# Designing a nanobody against an HPt domain protein

The target is an HPt (histidine phosphotransfer) domain-containing protein from Alphaproteobacteria. The site considered here lies almost entirely on helices and mixes nonpolar side chains with polar and charged ones.

Target sequence: MTDTAPAPLALLDRDHLNAMTGGDQSLAVEVIEIFRHQAEIWSRLLDPMADRSQWADAAHTLKGASLGIGALRLASICEKAERLGRGEATPSRTAAAVMLGDVKDTLGDTLEAVARAAYELASPGPKRSS

Starting nanobody (VHH): EVQLLESGGGEVQPGGSLRLSCAASGFTFSDSAMSWYRQAPGKQREWVSVISHGGHTQYAESVKGRFTISRDNAKNTLYLQMSSLRAEDTAVYYCAKFAIVGGLLIAYWGQGTLVTVKP

Modelled complex:
Amino acid sequence: MTDTAPAPLALLDRDHLNAMTGGDQSLAVEVIEIFRHQAEIWSRLLDPMADRSQWADAAHTLKGASLGIGALRLASICEKAERLGRGEATPSRTAAAVMLGDVKDTLGDTLEAVARAAYELASPGPKRSS
Amino acid sequence: EVQLLESGGGEVQPGGSLRLSCAASGFTFSDSAMSWYRQAPGKQREWVSVISHGGHTQYAESVKGRFTISRDNAKNTLYLQMSSLRAEDTAVYYCAKFAIVGGLLIAYWGQGTLVTVKP
Repeated sequence: MTDTAPAPLALLDRDHLNAMTGGDQSLAVEVIEIFRHQAEIWSRLLDPMADRSQWADAAHTLKGASLGIGALRLASICEKAERLGRGEATPSRTAAAVMLGDVKDTLGDTLEAVARAAYELASPGPKRSS
Repeated sequence: EVQLLESGGGEVQPGGSLRLSCAASGFTFSDSAMSWYRQAPGKQREWVSVISHGGHTQYAESVKGRFTISRDNAKNTLYLQMSSLRAEDTAVYYCAKFAIVGGLLIAYWGQGTLVTVKP
């Protein structure tokens, strides 16, 4: 019964991450740090001046890492970037630059959300209920 | 089960070369990005190199131009060709892959292979 436009995808699904870690804050921080490291490595290959197979492979891998922490918005845009790179026609340099720019902008927002989550998990403070 | 088994470590003189191998099993190797990491005595584990499932590579600045990562998908094997070795390259070298298990991003590591570059 969802005939209306879908809700925007989350930058970081904190409830999903908490559920999958069983509420273990140390494990959640570890998973977040793995993601930040993978994002740093793979974002280096998101270059519209490179062969499209390179940035499509990087988008594919970053999509996987994003799913592994609940970064649903980033996963979705990485999927779009991958599809653009693997399509029948080679995208123009301008189209690739626009798409990869959107990926990098979303990555930036995601990293801010991830950094906030890591800070909150490391801080001694009251837990949120429910 | 995922298994990663490194080999090829040993002692070399400065300027020497070694080729490390990582035999992989328990997953579809050709669909997976693969990485090398290393850990020197008393230091944290650090990233060395990565190769995408399609063969695209990136290197840590400290090894760029000296190390070459490659893969043989028919043999399910990851390689690291190391040349122009230096004392600071002395470390235990680890093969790694990252995967989603139970909805979480996790790392699988091999047991490691020791590379010693004599001073």

All structures and binding changes described here are computational predictions, not experimental observations. Residues are numbered sequentially along each chain, without an antibody numbering scheme. Each variant is made from the template, meaning the best design so far, and compared with it.

## 1. Q58W

Problem: What happens when Q58, in the binder's CDR2 loop, becomes tryptophan?

Solution: Q58W is predicted to impair binding. The glutamine rests against target R44 and L45, whereas the variant has no reliably modelled pose. The large indole ring may be hard to accommodate here. The starting design remains the template.

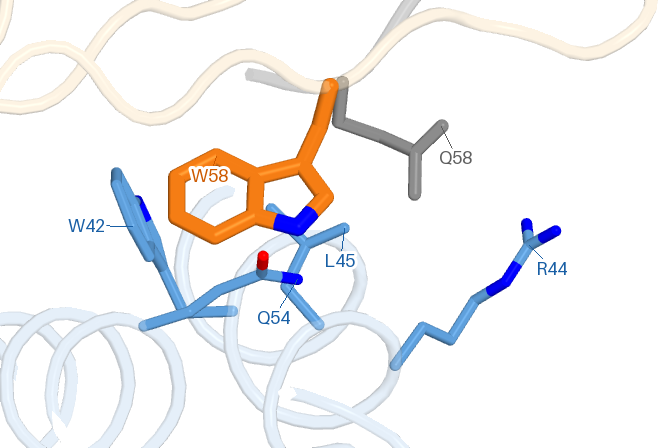
Q58W beside target W42, R44, L45 and Q54, with the old side chain gray, the new one orange and target residues blue. Each close-up shows one of several predicted models, with close polar atoms joined by dashes; the text follows the consensus of the predictions, so the two can differ.

## 2. I106V

Problem: How does the binder respond to shortening I106 in CDR3 to valine?

Solution: I106V gives a predicted gain. The isoleucine has no consistent contact with the target, and the valine only grazes target I34, which hardly explains the result. This variant becomes the template.

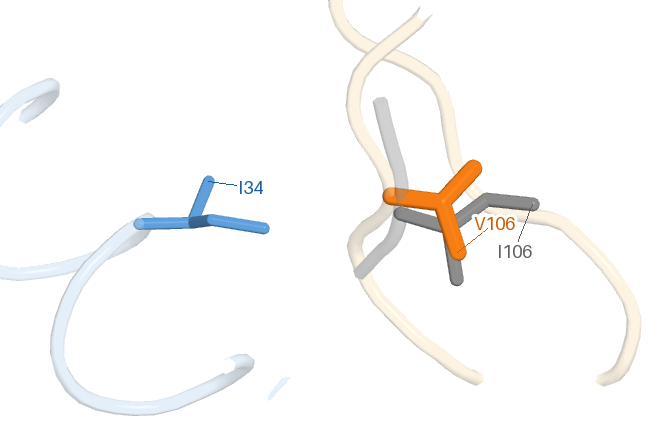
I106V shown with target I34.

## 3. Q58K and L104I

Problem: What follows from pairing Q58K in CDR2 with L104I in CDR3?

Solution: Predicted affinity is much lower. In the template, binder Q58 meets target R44 and L45, while binder L104 nestles against target M20, T21 and V31. The variant cannot be placed with confidence. Lysine may be repelled by R44, and isoleucine's branch near the backbone may fit the nonpolar patch poorly, but the effects cannot be separated. Neither replacement is kept.

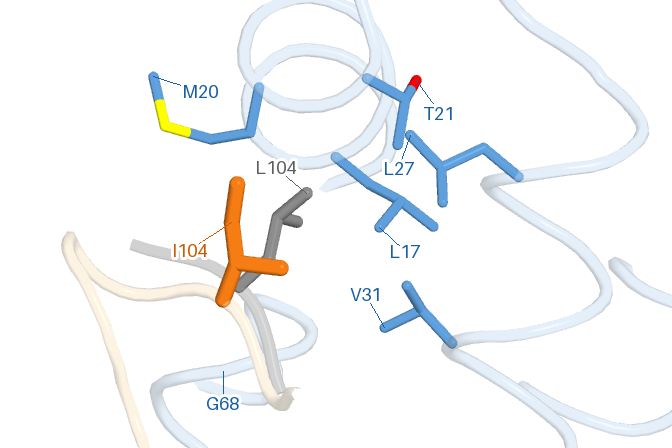
L104I, with the variant laid onto the template's pose, among target L17, M20, T21, L27, V31 and G68.

## 4. S52D

Problem: What does aspartate do in place of S52 in CDR2?

Solution: S52D is strongly disfavored by the calculation. The serine lies against target W42 and D57 and hydrogen-bonds to D57. No dependable pose emerges for the variant, plausibly because a larger, negatively charged group would sit next to the target's own carboxylate. The template keeps serine.

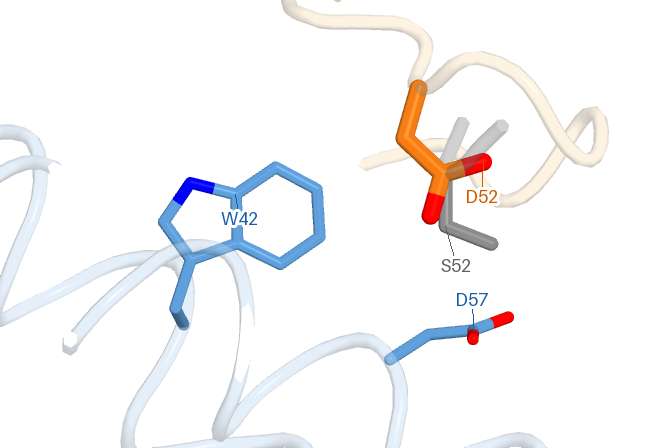
S52D next to target W42 and D57.

## 5. Y59Q and G103L

Problem: How does a variant with Y59Q in CDR2 and G103L in CDR3 fare?

Solution: The pair brings a large predicted loss and is dropped. Both original residues make only glancing contact, binder Y59 with target R44, and binder G103 with target H16, M20, L67 and G68. The variant's pose is uncertain. Leucine might crowd the target or disturb a loop shape that glycine allows, though losing the tyrosine could also matter.

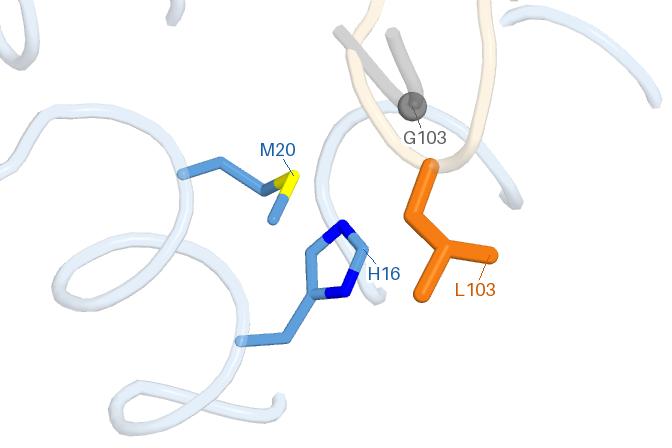
G103L near target H16 and M20.

## 6. G102W and L105W

Problem: What is the effect of placing tryptophan at both G102 and L105 in CDR3?

Solution: G102W with L105W is predicted to impair binding severely. Binder G102 merely brushes target M20, but binder L105 sits among target I34, F35, A65 and G68, and its backbone hydrogen-bonds to that of G68. The variant finds no convincing pose. Tryptophan may overfill the leucine's space, and replacing the glycine may reshape the loop. The template is unchanged.

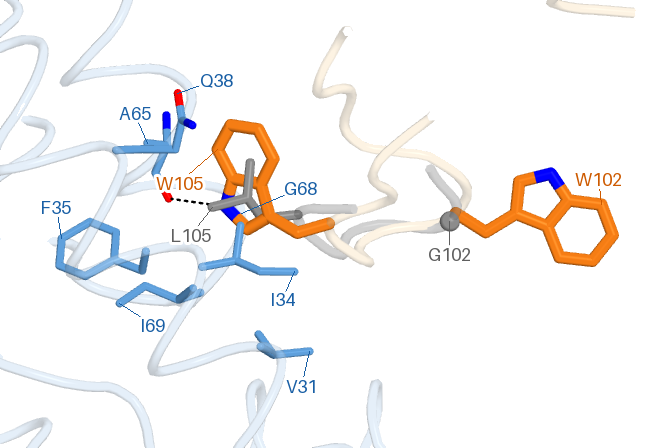
L105W and G102W with target V31, I34, F35, Q38, A65, G68 and I69.

## 7. I51Y and Q58D

Problem: What comes of making I51Y and Q58D together in CDR2?

Solution: Predicted affinity is about the same, so the template stays. Binder I51 lightly touches target W42, while the tyrosine has no lasting contact. Aspartate at binder position 58 keeps the contact with target L45 but not R44.

Elsewhere, binder F98, L105 and A107 gain packing against target H37, V31 and I34, respectively. Binder S52 loses its packing against target D57, binder L104 leaves target T21, and the backbone hydrogen bond from binder L105 to target G68 disappears. These shifts may roughly cancel.

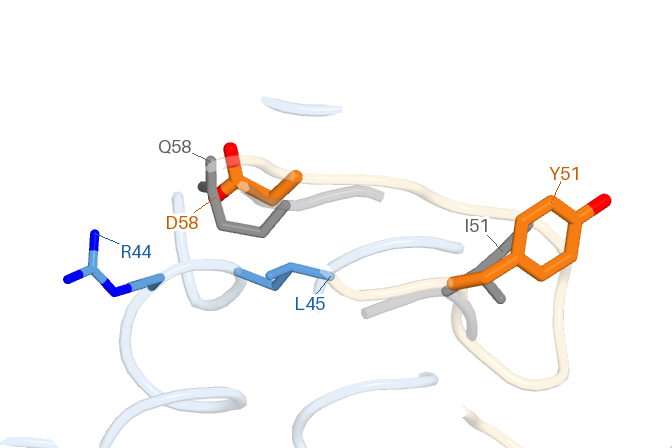
Q58D and I51Y, shown with target R44 and L45.

## 8. V50M

Problem: How does methionine compare with valine at position 50 in CDR2?

Solution: V50M produces a predicted loss and is not kept. The valine lies against target I41 and W42, and methionine retains these partners while also reaching L45. The contacts alone do not explain the loss. One possibility is that confining a long, flexible side chain costs more than the added reach returns.

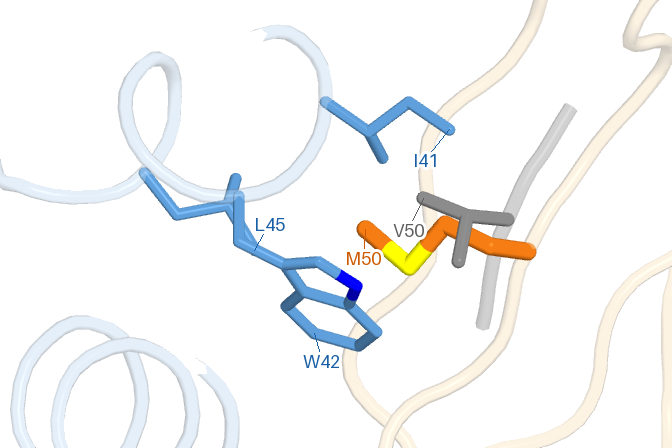
V50M beside target I41, W42 and L45.

## 9. H53F and Q58S

Problem: What happens when CDR2 takes both H53F and Q58S?

Solution: The combination is favored by the calculation. Phenylalanine at binder position 53 rests against target D57 and H60, as histidine does in the template. Serine at 58 stays against target L45 and gives up R44. A less polar ring may pack better, or a shorter residue at 58 may fit more easily, but neither can be credited alone. Both replacements join I106V in the template.

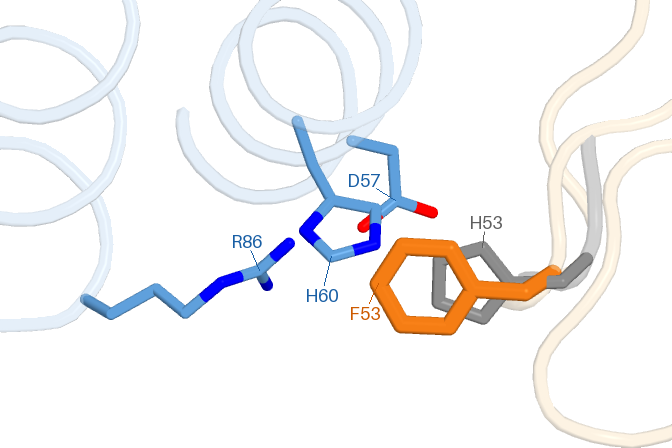
H53F with target D57, H60 and R86.

## 10. S58D and G103S

Problem: What results from combining S58D in CDR2 with G103S in CDR3?

Solution: Predicted affinity is lower. Binder D58 keeps target L45 and adds packing and a salt bridge with target R44. Binder S103 retains the glycine's backbone hydrogen bond to target H16 and now presses against M20. The backbone of binder Y59 also gains a hydrogen bond to R44, but binder K64 comes close to that arginine, pairing like charges.

This repulsion, the cost of stripping water from aspartate, or strain at position 103 might outweigh the new interactions. Neither replacement is carried forward.

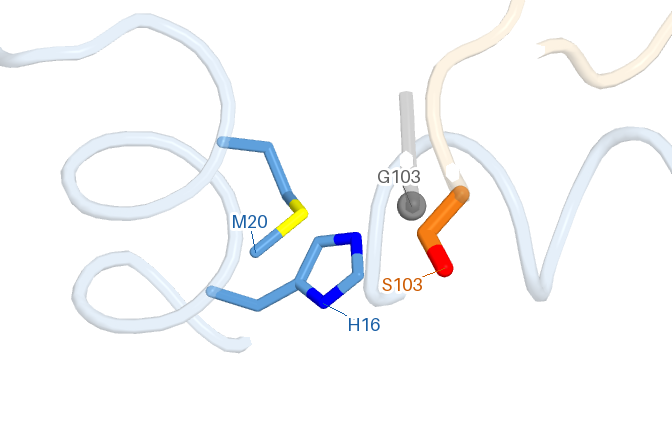
G103S beside target H16 and M20.

## 11. G54K and H56V

Problem: How do G54K and H56V, both in CDR2, affect the design?

Solution: Together they cause a large predicted loss. The backbone of binder G54 hydrogen-bonds to target D57. Binder H56 lies against target S53 and Q54, hydrogen-bonding to S53 and the Q54 backbone. The variant has no trustworthy pose. Valine cannot supply histidine's side-chain hydrogen bonds, and lysine may distort the glycine turn, so either could contribute. The template stands.

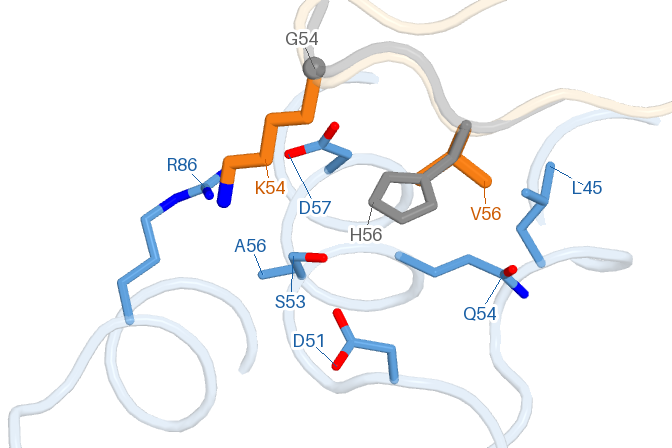
H56V and G54K, with the variant laid onto the template's pose, near target L45, D51, S53, Q54, A56, D57 and R86.

## 12. G54Y and G103S

Problem: What if G54Y in CDR2 accompanies G103S in CDR3?

Solution: The calculation strongly disfavors this variant, and both glycines stay. In the template, their backbones hydrogen-bond to target D57 and H16, respectively, while the variant's placement is unresolved. Glycine permits backbone angles that other residues resist, which may matter in both loops. Neither glycine is replaced alone, so that remains an inference.

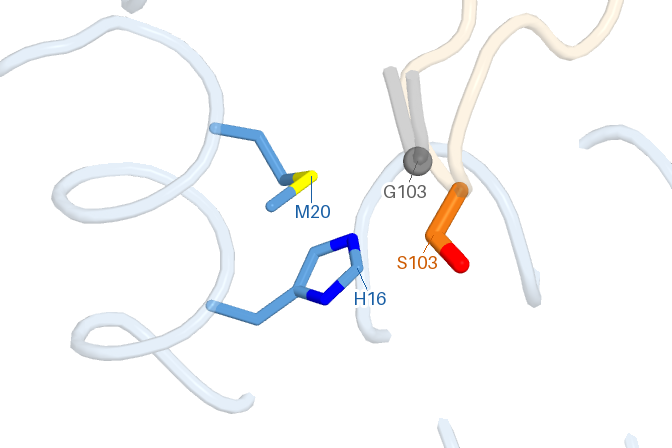
The G103S replacement of this variant, with target H16 and M20.

## 13. S52T

Problem: What does threonine's extra methyl group do at S52 in CDR2?

Solution: With S52T, predicted affinity is far lower. Threonine keeps the serine's packing against target W42 and D57 and its hydrogen bond to D57. Farther away, binder A107 gains contact with target I34, and binder I100 loses target L67. These changes do not account for so large a loss. Taken with S52D, the result suggests little room for anything bigger than serine, which is retained.

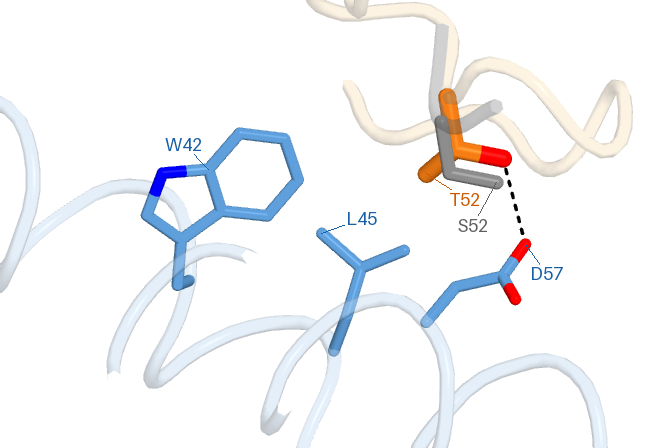
S52T among target W42, L45 and D57.

## 14. F53S

Problem: How does the design fare with serine in place of F53 in CDR2?

Solution: F53S is predicted to impair binding greatly. The ring lies against target D57 and H60, whereas serine only skims D57. Since histidine also reaches both residues, a ring's broad surface seems more useful here than a small polar group, even beside polar partners. The template keeps F53.

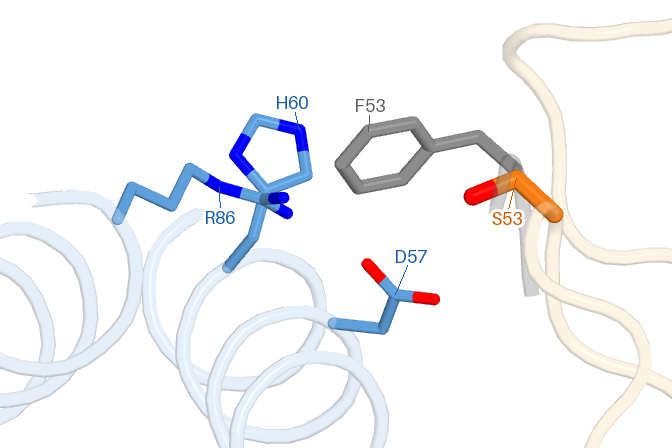
F53S near target D57, H60 and R86.

## 15. L104N

Problem: What happens when L104 in CDR3 becomes asparagine?

Solution: A large predicted loss follows from L104N. In the current template, the leucine contacts the nonpolar target residues M20, L27 and V31. The variant yields no reliable pose. Asparagine is similar in shape, but its amide probably gives up water without finding good hydrogen-bond partners on this patch. Leucine stays.

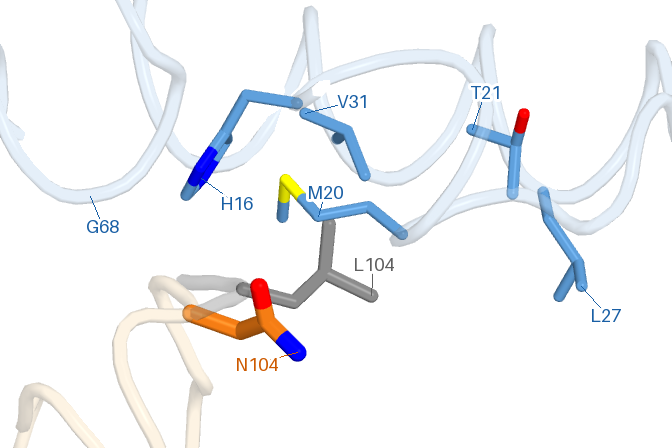
L104N with target H16, M20, T21, L27, V31 and G68.

## 16. A107I

Problem: What is the effect of enlarging A107 in CDR3 to isoleucine?

Solution: A107I is predicted to improve binding. Alanine scarcely reaches target I34, while isoleucine packs against it. Binder F98 exchanges its contact with I34 for target T61 and A65, and binder I100 loses target L67. The larger side chain probably covers I34 better and may let F98 settle elsewhere. The replacement is kept.

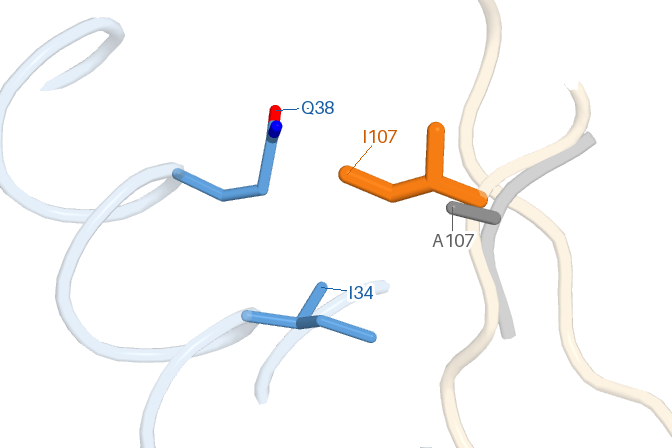
A107I beside target I34 and Q38.

## The resulting design

The best design is variant 16, which carries H53F, Q58S, I106V and A107I. Its predicted affinity is much higher than that of the starting nanobody, and its interface is modelled with confidence.

Final sequence: EVQLLESGGGEVQPGGSLRLSCAASGFTFSDSAMSWYRQAPGKQREWVSVISFGGHTSYAESVKGRFTISRDNAKNTLYLQMSSLRAEDTAVYYCAKFAIVGGLLVIYWGQGTLVTVKP

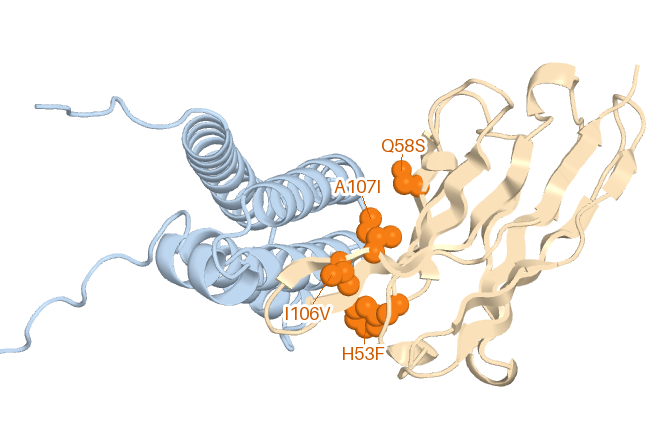
The whole final complex, with the target pale blue, the binder pale orange and the side chains that differ from the start as orange spheres.

## What this target wants from a binder

In CDR3, the predictions favor medium-sized nonpolar side chains: L104 against target M20, T21 and V31, L105 among target I34, F35, A65, G68 and I69, and I107 on target I34. Valine is preferred to isoleucine at binder position 106, for unclear reasons.

In CDR2, they favor compact V50 against target I41 and W42, the small hydroxyl-bearing S52 at target D57, and an aromatic ring at 53 against target D57 and H60. Support for binder S58, H56, L105 and the glycines at 54 and 103 comes only from paired replacements. Binder A33, Y37, W47, F98 and I100 also form part of the modelled interface, but their alternatives are untested.

The predictions argue against enlarging binder positions 50 and 52, removing the ring at 53, putting tryptophan at 58 or making 104 polar, and more tentatively against replacing the loop glycines. Added contacts, even a salt bridge, do not ensure a predicted gain.